# Reshaping an antibody against an Acinetobacter DUF551 protein

The surface this antibody covers on its target, a DUF551 domain-containing protein from Acinetobacter, is mostly loops, with charged and hydrophobic side chains lying side by side. All structures and outcomes here are computed, so experiments might show something different.

Target sequence: MSEWISVKDQLPDDGEKVLVFILDTIACAEKDKVFGFIDVLTGEALRSDLITHWRPQVEPPKPKNLIDSFIADGGFDKAINEVK

Starting antibody variable domains: VH: QVQLQQSDAELVKPGASVKISCKASGYTFTNHNIHWAKQKPEQGLEWIGYINPRNGQTKYNEKFKGKATLTADKSSSTAYMQLNSLTSEDSAVYFCKRFPEDHWGQGTTLTVSS VL: DIQMTQSPASLSVSVGETVTITCRASENVYNDLAWYQQKQGKSPQLLVYAASNLADGVPSRFSGSGSGTQYSLKINSLQSEDFGSYYCQHFVSLPWTFGGGTRLEIK

Backbone model:
Amino acid sequence: MSEWISVKDQLPDDGEKVLVFILDTIACAEKDKVFGFIDVLTGEALRSDLITHWRPQVEPPKPKNLIDSFIADGGFDKAINEVK
Amino acid sequence: QVQLQQSDAELVKPGASVKISCKASGYTFTNHNIHWAKQKPEQGLEWIGYINPRNGQTKYNEKFKGKATLTADKSSSTAYMQLNSLTSEDSAVYFCKRFPEDHWGQGTTLTVSS
Amino acid sequence: DIQMTQSPASLSVSVGETVTITCRASENVYNDLAWYQQKQGKSPQLLVYAASNLADGVPSRFSGSGSGTQYSLKINSLQSEDFGSYYCQHFVSLPWTFGGGTRLEIK
């Protein structure tokens, strides 16, 4: 079974952030009761007639910690001063 | 609770500029575009444009390009509309609105008079 | 730009009557149309979205209909609190133009 869900079969809950398949590409959108799917980056409503499928949003990457950043800057002394 | 609080009414002379503010609260300011509309007394509404507070992107009704400039300040959660080279035709009530939900500011009355 | 022609511009009616307000678009708006109510001195409030869906809290005496270029807002059994102005707006393409408005006055 495909992890993509047809908009004809089911819609996400209002307020849910999802990935949508639109014009042979993928966009991140938020489901809105009134306007359908809102592009997360532009804040604009996507044309609902161009969206065929959606799926749950993927987990974002983990943030780097401060010690990794200060080691990349080349400083044992800096890493010690920034350890919290 | 979502709230958009606009700045107070303005009385200004022709040729001046004015900056109307729209302070947002009750939600994450950068997650929603802010739209602006003009309503002349006893007349209908005109859509002016919007700003995306996340990245500063704007889109304008062609009628208001050069007249209106939309900005946003993330640190104060405030959107602004500047109106330039004011004439009596700019006298109106101006509204900000959060998109997509139906949350409007209370309106700011601008009177341009000599 | 898509022009929205709203009629009538004003209407004087009695409580209990039925009112129909129309918007004609200069081109297809594909049901991407909303109706707003505005009380004097207040900001607009959404009544109908996507041509026919009532917004939360809107009384069932309001209904929207239409398709293509022709849309209507109907108010059955008018109440005194329905006094005010009504506007349509499309959301198909920028600019998102409004209709010219309808002022509804209660006799």

Numbering runs sequentially along each chain, with no antibody scheme. Residues called heavy or light belong to the binder.

## Light phenylalanine 91 to aspartate

Does changing light phenylalanine 91 to aspartate leave binding better or worse than at the start? Far worse, by prediction.

Light Phe91, in CDR-L3, rests against target Phe35, whereas the variant cannot be placed reliably. Burying a charge beside an aromatic ring is probably costly. Phenylalanine stays.

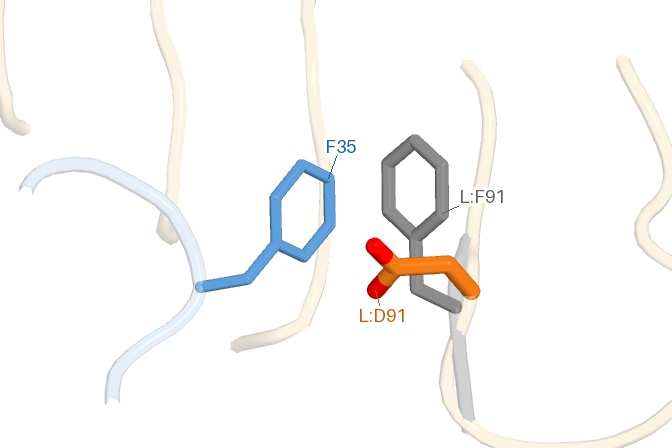
Light phenylalanine 91 to aspartate is overlaid on the earlier pose, with the old side chain gray, the new one orange and target Phe35 blue. The close-ups each come from a single predicted structure, whose polar contacts are dashed; a bond that most other predictions lack is treated as absent in the text.

## Light aspartate 56 to glutamine

Does the variant with light aspartate 56 changed to glutamine hold the target more tightly? Seemingly not; its predicted grip loosens.

Light Asp56, in CDR-L2, forms a salt bridge with target Lys33. Glutamine is neutral and longer, but the variant's placement is too uncertain to show which difference matters. Aspartate remains.

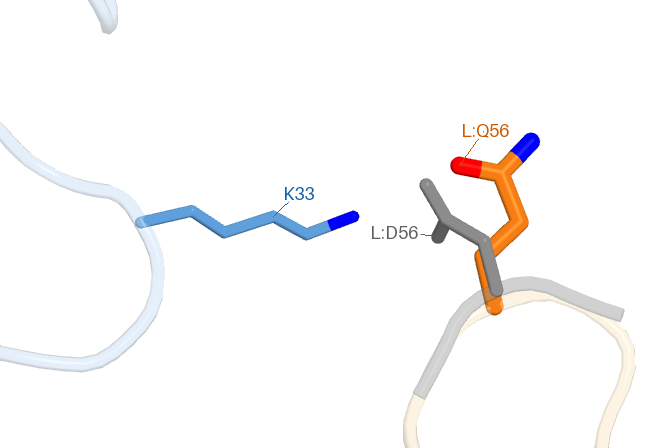
Light aspartate 56 to glutamine appears with target Lys33.

## Heavy asparagine 33 to serine

Does changing heavy asparagine 33 to serine give tighter binding than the starting design? No; modelled binding is much weaker.

Heavy Asn33, in CDR-H1, hydrogen-bonds to the backbone of target Thr42 and Gly43 and nestles against that glycine. Serine may be too short to do the same. The variant has no dependable pose and is dropped.

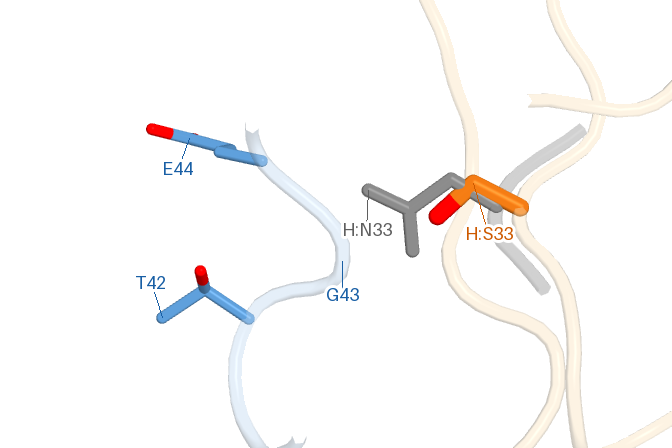
Heavy asparagine 33 to serine appears with target Thr42, Gly43 and Glu44.

## Heavy glutamate 101 to arginine

Would heavy glutamate 101 to arginine be a gain or a loss for binding? A predicted gain.

Heavy Glu101, in CDR-H3, holds a negative charge near target Asp32. Arginine instead makes a salt bridge with target Asp14, plausibly turning repulsion into attraction. Elsewhere, heavy Asp102 meets target Phe35 as heavy Pro100 leaves it, light Asp32 hydrogen-bonds to target Ser48, and light Val92 touches target Arg47. This becomes the best design so far.

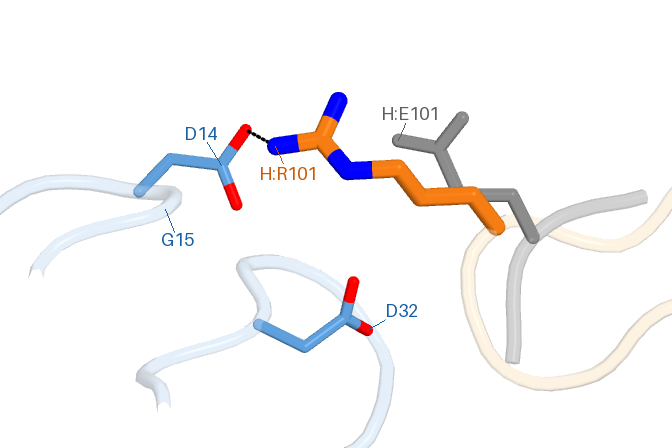
Heavy glutamate 101 to arginine appears with target Asp14, Gly15 and Asp32.

## Light tyrosine 30 to glutamate

Is binding better or worse after changing light tyrosine 30 to glutamate? Much worse, the model predicts.

Light Tyr30, in CDR-L1, hydrogen-bonds to target Arg47 and lies against target Asp49. That aspartate may repel glutamate, though no trustworthy pose is available to confirm it. The replacement is discarded.

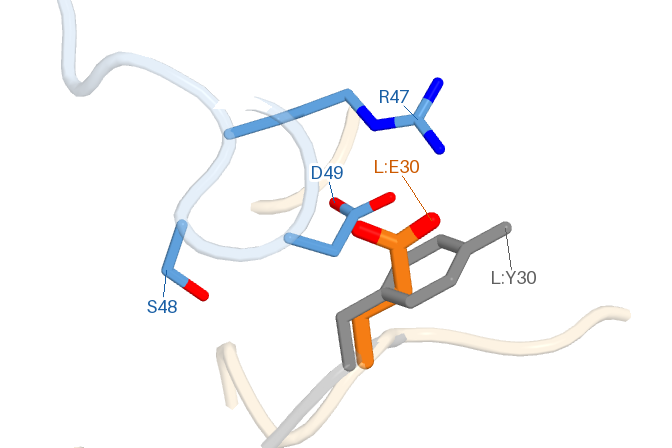
Light tyrosine 30 to glutamate is overlaid on the earlier pose beside target Arg47, Ser48 and Asp49.

## Heavy phenylalanine 99 to tyrosine

Does heavy phenylalanine 99 to tyrosine tighten the antibody's hold? Apparently not; the computed hold slackens sharply.

Heavy Phe99, in CDR-H3, sits among target Phe35, Ile38 and Ala45. Tyrosine adds only a hydroxyl, yet the model no longer settles on a position for the antibody. This hydrophobic patch may offer a polar group neither room nor a partner. Phenylalanine is kept.

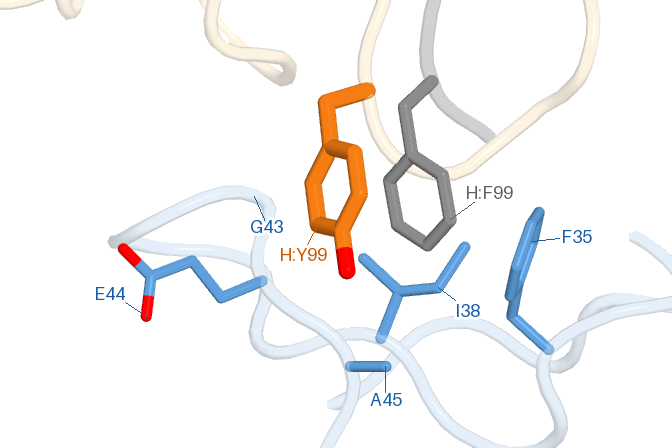
Heavy phenylalanine 99 to tyrosine appears with target Phe35, Ile38 and Ala45.

## Heavy proline 100 to isoleucine, light tyrosine 30 to tryptophan and light valine 92 to lysine

Does a variant with these three replacements bind more tightly than the best design so far? No; predicted binding is far weaker.

Heavy Pro100 touches target Asp32 and Ile38, light Tyr30 engages target Arg47 and Asp49, and light Val92 leans on target Arg47. The new contacts cannot be determined. A looser loop, a bulkier ring or a lysine facing arginine could each hurt, but none can be singled out. All three are dropped.

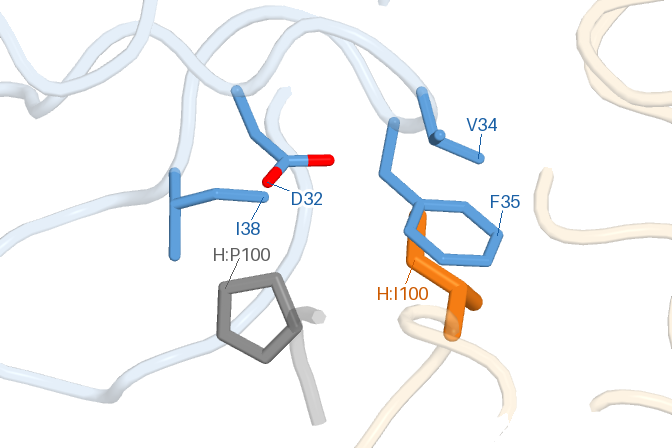
Heavy proline 100 to isoleucine is overlaid on the earlier pose beside target Asp32, Val34, Phe35 and Ile38.

## Heavy phenylalanine 99 to glutamate, light phenylalanine 91 to tyrosine and light valine 92 to isoleucine

Would these three replacements together be a gain or a loss? A large loss in modelled binding.

Both original phenylalanines contact target Phe35, and light Val92 contacts target Arg47. The variant has no reliable placement and is set aside. A charge in the hydrophobic surroundings of heavy Phe99 is a reasonable suspect, but the combination cannot establish that.

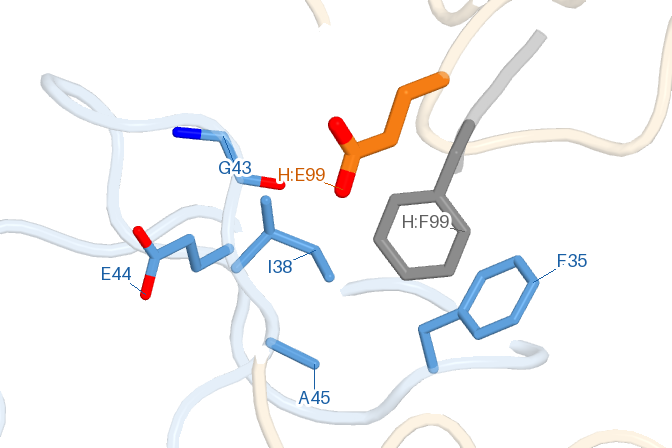
Heavy phenylalanine 99 to glutamate appears with target Phe35, Ile38, Glu44 and Ala45.

## Light phenylalanine 91 to tyrosine

Does light phenylalanine 91 to tyrosine, on its own, leave binding better or worse? Better, by prediction.

Tyrosine preserves the ring contact with target Phe35. Meanwhile, light Leu94 gains contact with target Glu44, and light Tyr49 loses contact with target Lys33. The hydroxyl shows no hydrogen bond to the target, so the benefit may come from a shift in fit. Light Tyr91 joins heavy Arg101 in the best design so far.

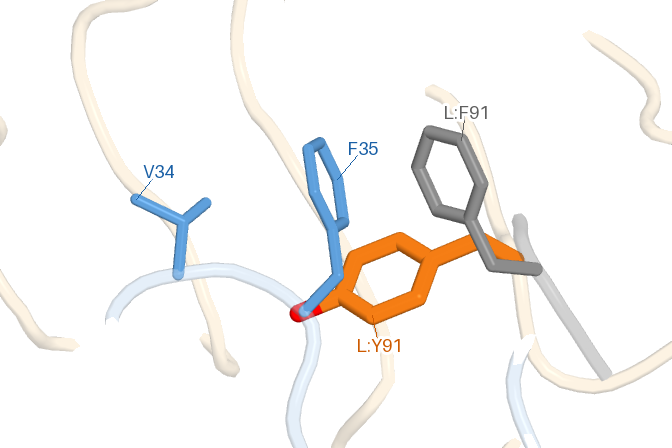
Light phenylalanine 91 to tyrosine appears with target Val34 and Phe35.

## Heavy arginine 101 to aspartate

Does heavy arginine 101 to aspartate give a firmer grip? Seemingly not; the predicted grip weakens.

The salt bridge to target Asp14 disappears, and aspartate only grazes target Phe35. Heavy Asp102 and light Leu94 also lose their packing, although light Tyr30 now rests on target Arg47. An acid probably suits this acidic neighbourhood poorly, and arginine stays.

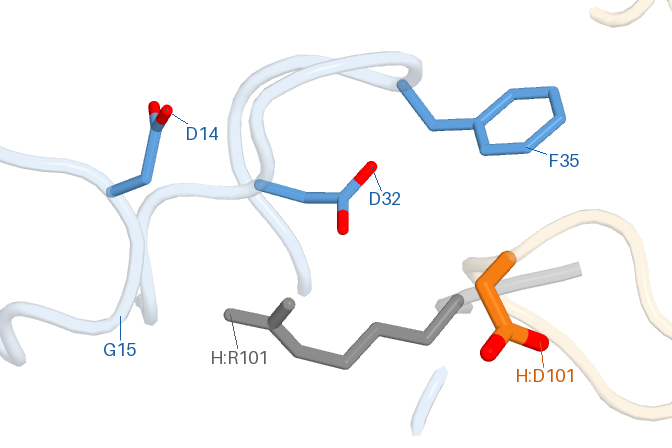
Heavy arginine 101 to aspartate appears with target Asp14, Asp32 and Phe35.

## Light tyrosine 49 to isoleucine

Does the antibody bind more tightly with light tyrosine 49 changed to isoleucine? No; computed binding is much weaker.

Light Tyr49, a framework residue, lies against target Val34. Isoleucine keeps that contact and adds target Phe35, while light Tyr30 gains packing with target Arg47. These contacts do not explain the loss. Tyrosine is retained.

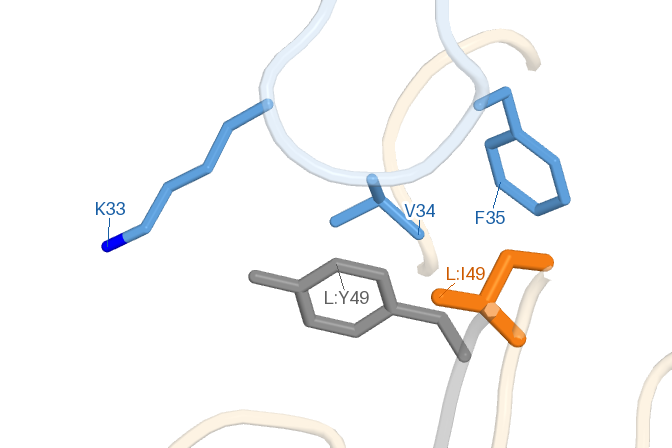
Light tyrosine 49 to isoleucine appears with target Lys33, Val34 and Phe35.

## Heavy asparagine 52 to serine

Would heavy asparagine 52 to serine be a gain or a loss? Neither; expected binding is about equal.

Heavy Asn52, in CDR-H2, hydrogen-bonds to the backbone of target Leu41, while serine makes no lasting contact. That bond therefore seems to contribute little. The best design so far keeps asparagine.

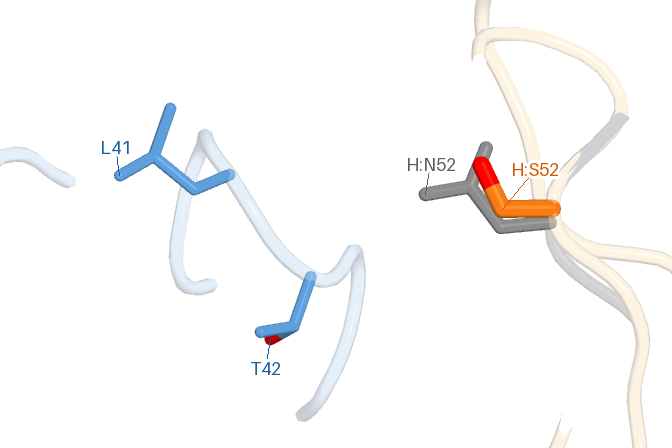
Heavy asparagine 52 to serine appears with target Leu41 and Thr42.

## Light tyrosine 30 to alanine

Is binding better or worse with light tyrosine 30 changed to alanine? Neither; the prediction is much the same.

By this stage light Tyr30 only rests against target Asp49, and alanine does so too, suggesting that the ring is dispensable. With no clear gain, the replacement is not carried forward here.

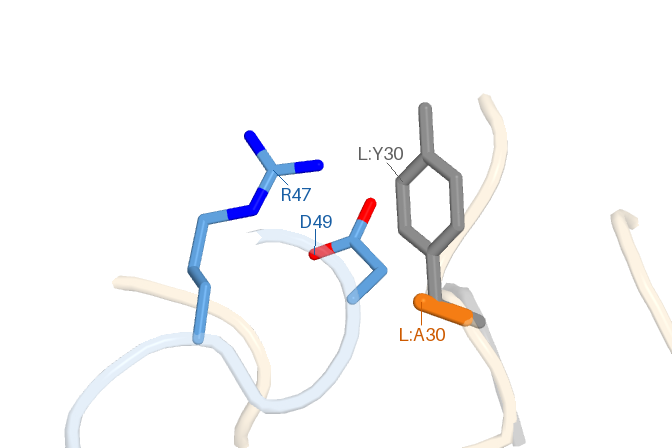
Light tyrosine 30 to alanine appears with target Arg47 and Asp49.

## Heavy arginine 101 to glutamate

Does returning heavy arginine 101 to glutamate strengthen the hold? Apparently not; the modelled hold weakens greatly.

The salt bridge with target Asp14 gives way to a negative charge near target Asp32, which supports the idea of repulsion here. Heavy Asp102 also leaves target Phe35, while heavy Phe99 picks up target Glu44. Arginine remains.

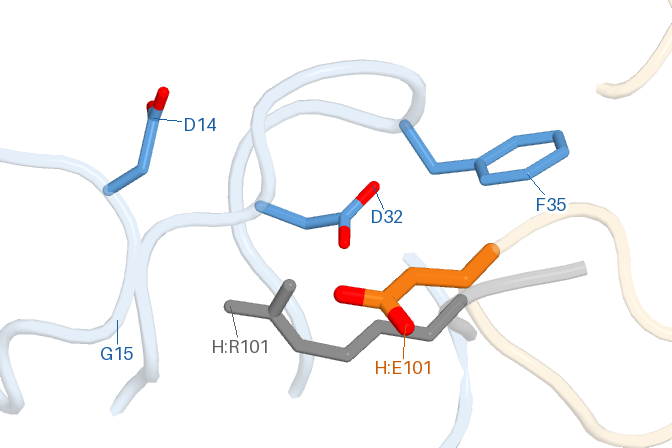
Heavy arginine 101 to glutamate appears with target Asp14, Asp32 and Phe35.

## Light tyrosine 91 to aspartate

Does light tyrosine 91 to aspartate give tighter binding than the best design so far? No; binding is predicted to be far weaker.

Light Tyr91 sits against target Phe35, and aspartate again leaves the model unsure of the pose. Since it fares badly in place of either ring, this position probably needs an uncharged packing surface. Tyrosine stays.

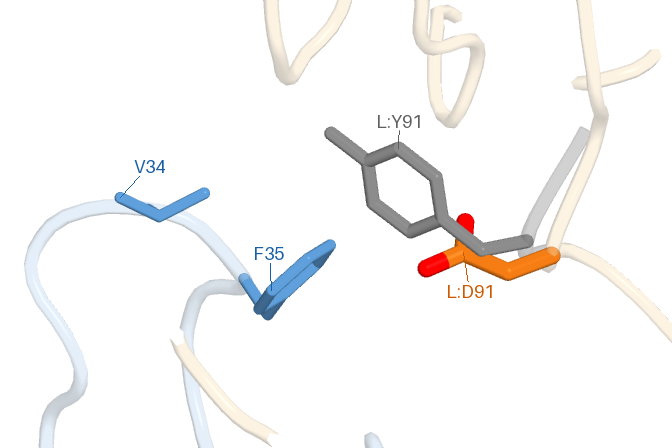
Light tyrosine 91 to aspartate is overlaid on the earlier pose beside target Val34 and Phe35.

## Heavy arginine 101 to lysine

Would heavy arginine 101 to lysine help or hurt binding? Neither, as far as the prediction shows.

Arginine pairs with target Asp14, while lysine reaches both Asp14 and Asp32 on the target. Heavy Pro100 replaces heavy Asp102 against target Phe35, and light Tyr30 adds contact with target Arg47. Positive charge seems to matter more than the extra bridge. Arginine is kept at this step.

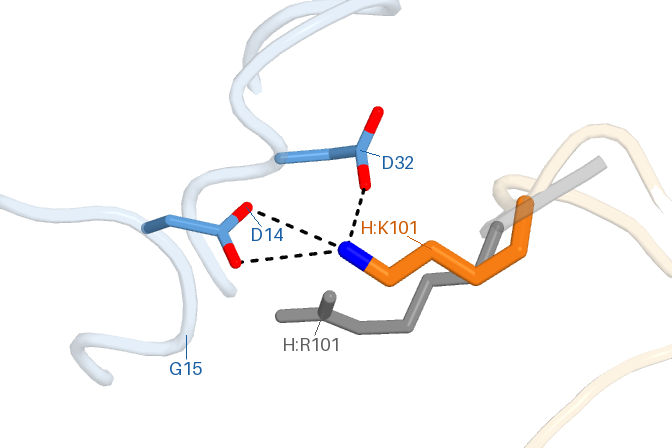
Heavy arginine 101 to lysine appears with target Asp14, Gly15 and Asp32.

## Light aspartate 56 to asparagine

Does light aspartate 56 to asparagine leave binding better or worse? Neither; computed binding looks about equal.

The salt bridge with target Lys33 fades to a glancing contact, so it appears unnecessary in this design. The earlier loss with glutamine may reflect its extra length or the different design it entered. Aspartate stays in place.

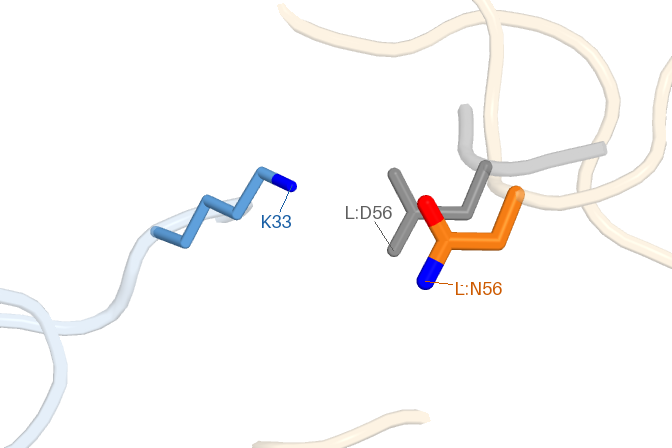
Light aspartate 56 to asparagine appears with target Lys33.

## Heavy arginine 101 to lysine, heavy aspartate 102 to glutamate and light tyrosine 30 to alanine

Does the variant combining these three replacements hold the target more tightly? Seemingly yes; predicted binding improves.

Heavy Lys101 keeps the salt bridge to target Asp14 and adds one to target Asp32. Heavy Glu102 lies against target Phe35, as aspartate did. Light Ala30 still touches target Asp49 and adds a backbone hydrogen bond to target Ser48, whose own backbone now bonds with light Asp32.

Lysine and alanine each change little alone, and glutamate is never tried separately. Its longer reach may preserve the contact with target Phe35 that position 102 loses with lysine alone, but the credit belongs to the combination. All three are kept.

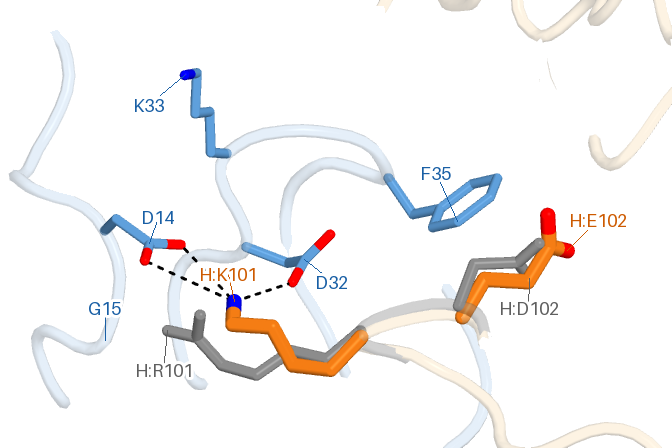
Heavy arginine 101 to lysine and heavy aspartate 102 to glutamate appear with target Asp14, Asp32, Lys33 and Phe35.

## The resulting design and what the target asks of it

The best design overall carries heavy glutamate 101 to lysine, heavy aspartate 102 to glutamate, light tyrosine 30 to alanine and light phenylalanine 91 to tyrosine. It is predicted to bind far better than the start, with a confidently modelled interface.

Final sequences: VH: QVQLQQSDAELVKPGASVKISCKASGYTFTNHNIHWAKQKPEQGLEWIGYINPRNGQTKYNEKFKGKATLTADKSSSTAYMQLNSLTSEDSAVYFCKRFPKEHWGQGTTLTVSS VL: DIQMTQSPASLSVSVGETVTITCRASENVANDLAWYQQKQGKSPQLLVYAASNLADGVPSRFSGSGSGTQYSLKINSLQSEDFGSYYCQHYVSLPWTFGGGTRLEIK

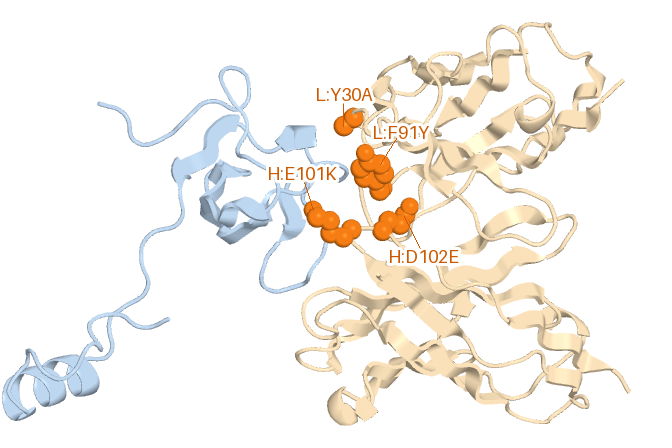
The whole final complex shows the target in pale blue and the binder in pale orange, with side chains that differ from the start as orange spheres.

The predictions favor aromatic rings around target Val34, Phe35 and Ile38: phenylalanine at heavy 99 and tyrosine at light 49 and light 91. They also favor lysine or arginine at heavy 101, facing target Asp14 and Asp32, and asparagine at heavy 33 to bond with the backbone of target Thr42 and Gly43. Lysine does best alongside heavy Glu102 and light Ala30. Heavy Tyr50 and heavy Lys59 engage target Glu44 in both the starting and final designs, though no variant tests them.

Serine at heavy 52 and asparagine at light 56 appear tolerated. The predictions argue against acids at heavy 101, light 30 and light 91, and against tyrosine at heavy 99, serine at heavy 33, isoleucine at light 49 and glutamine at light 56.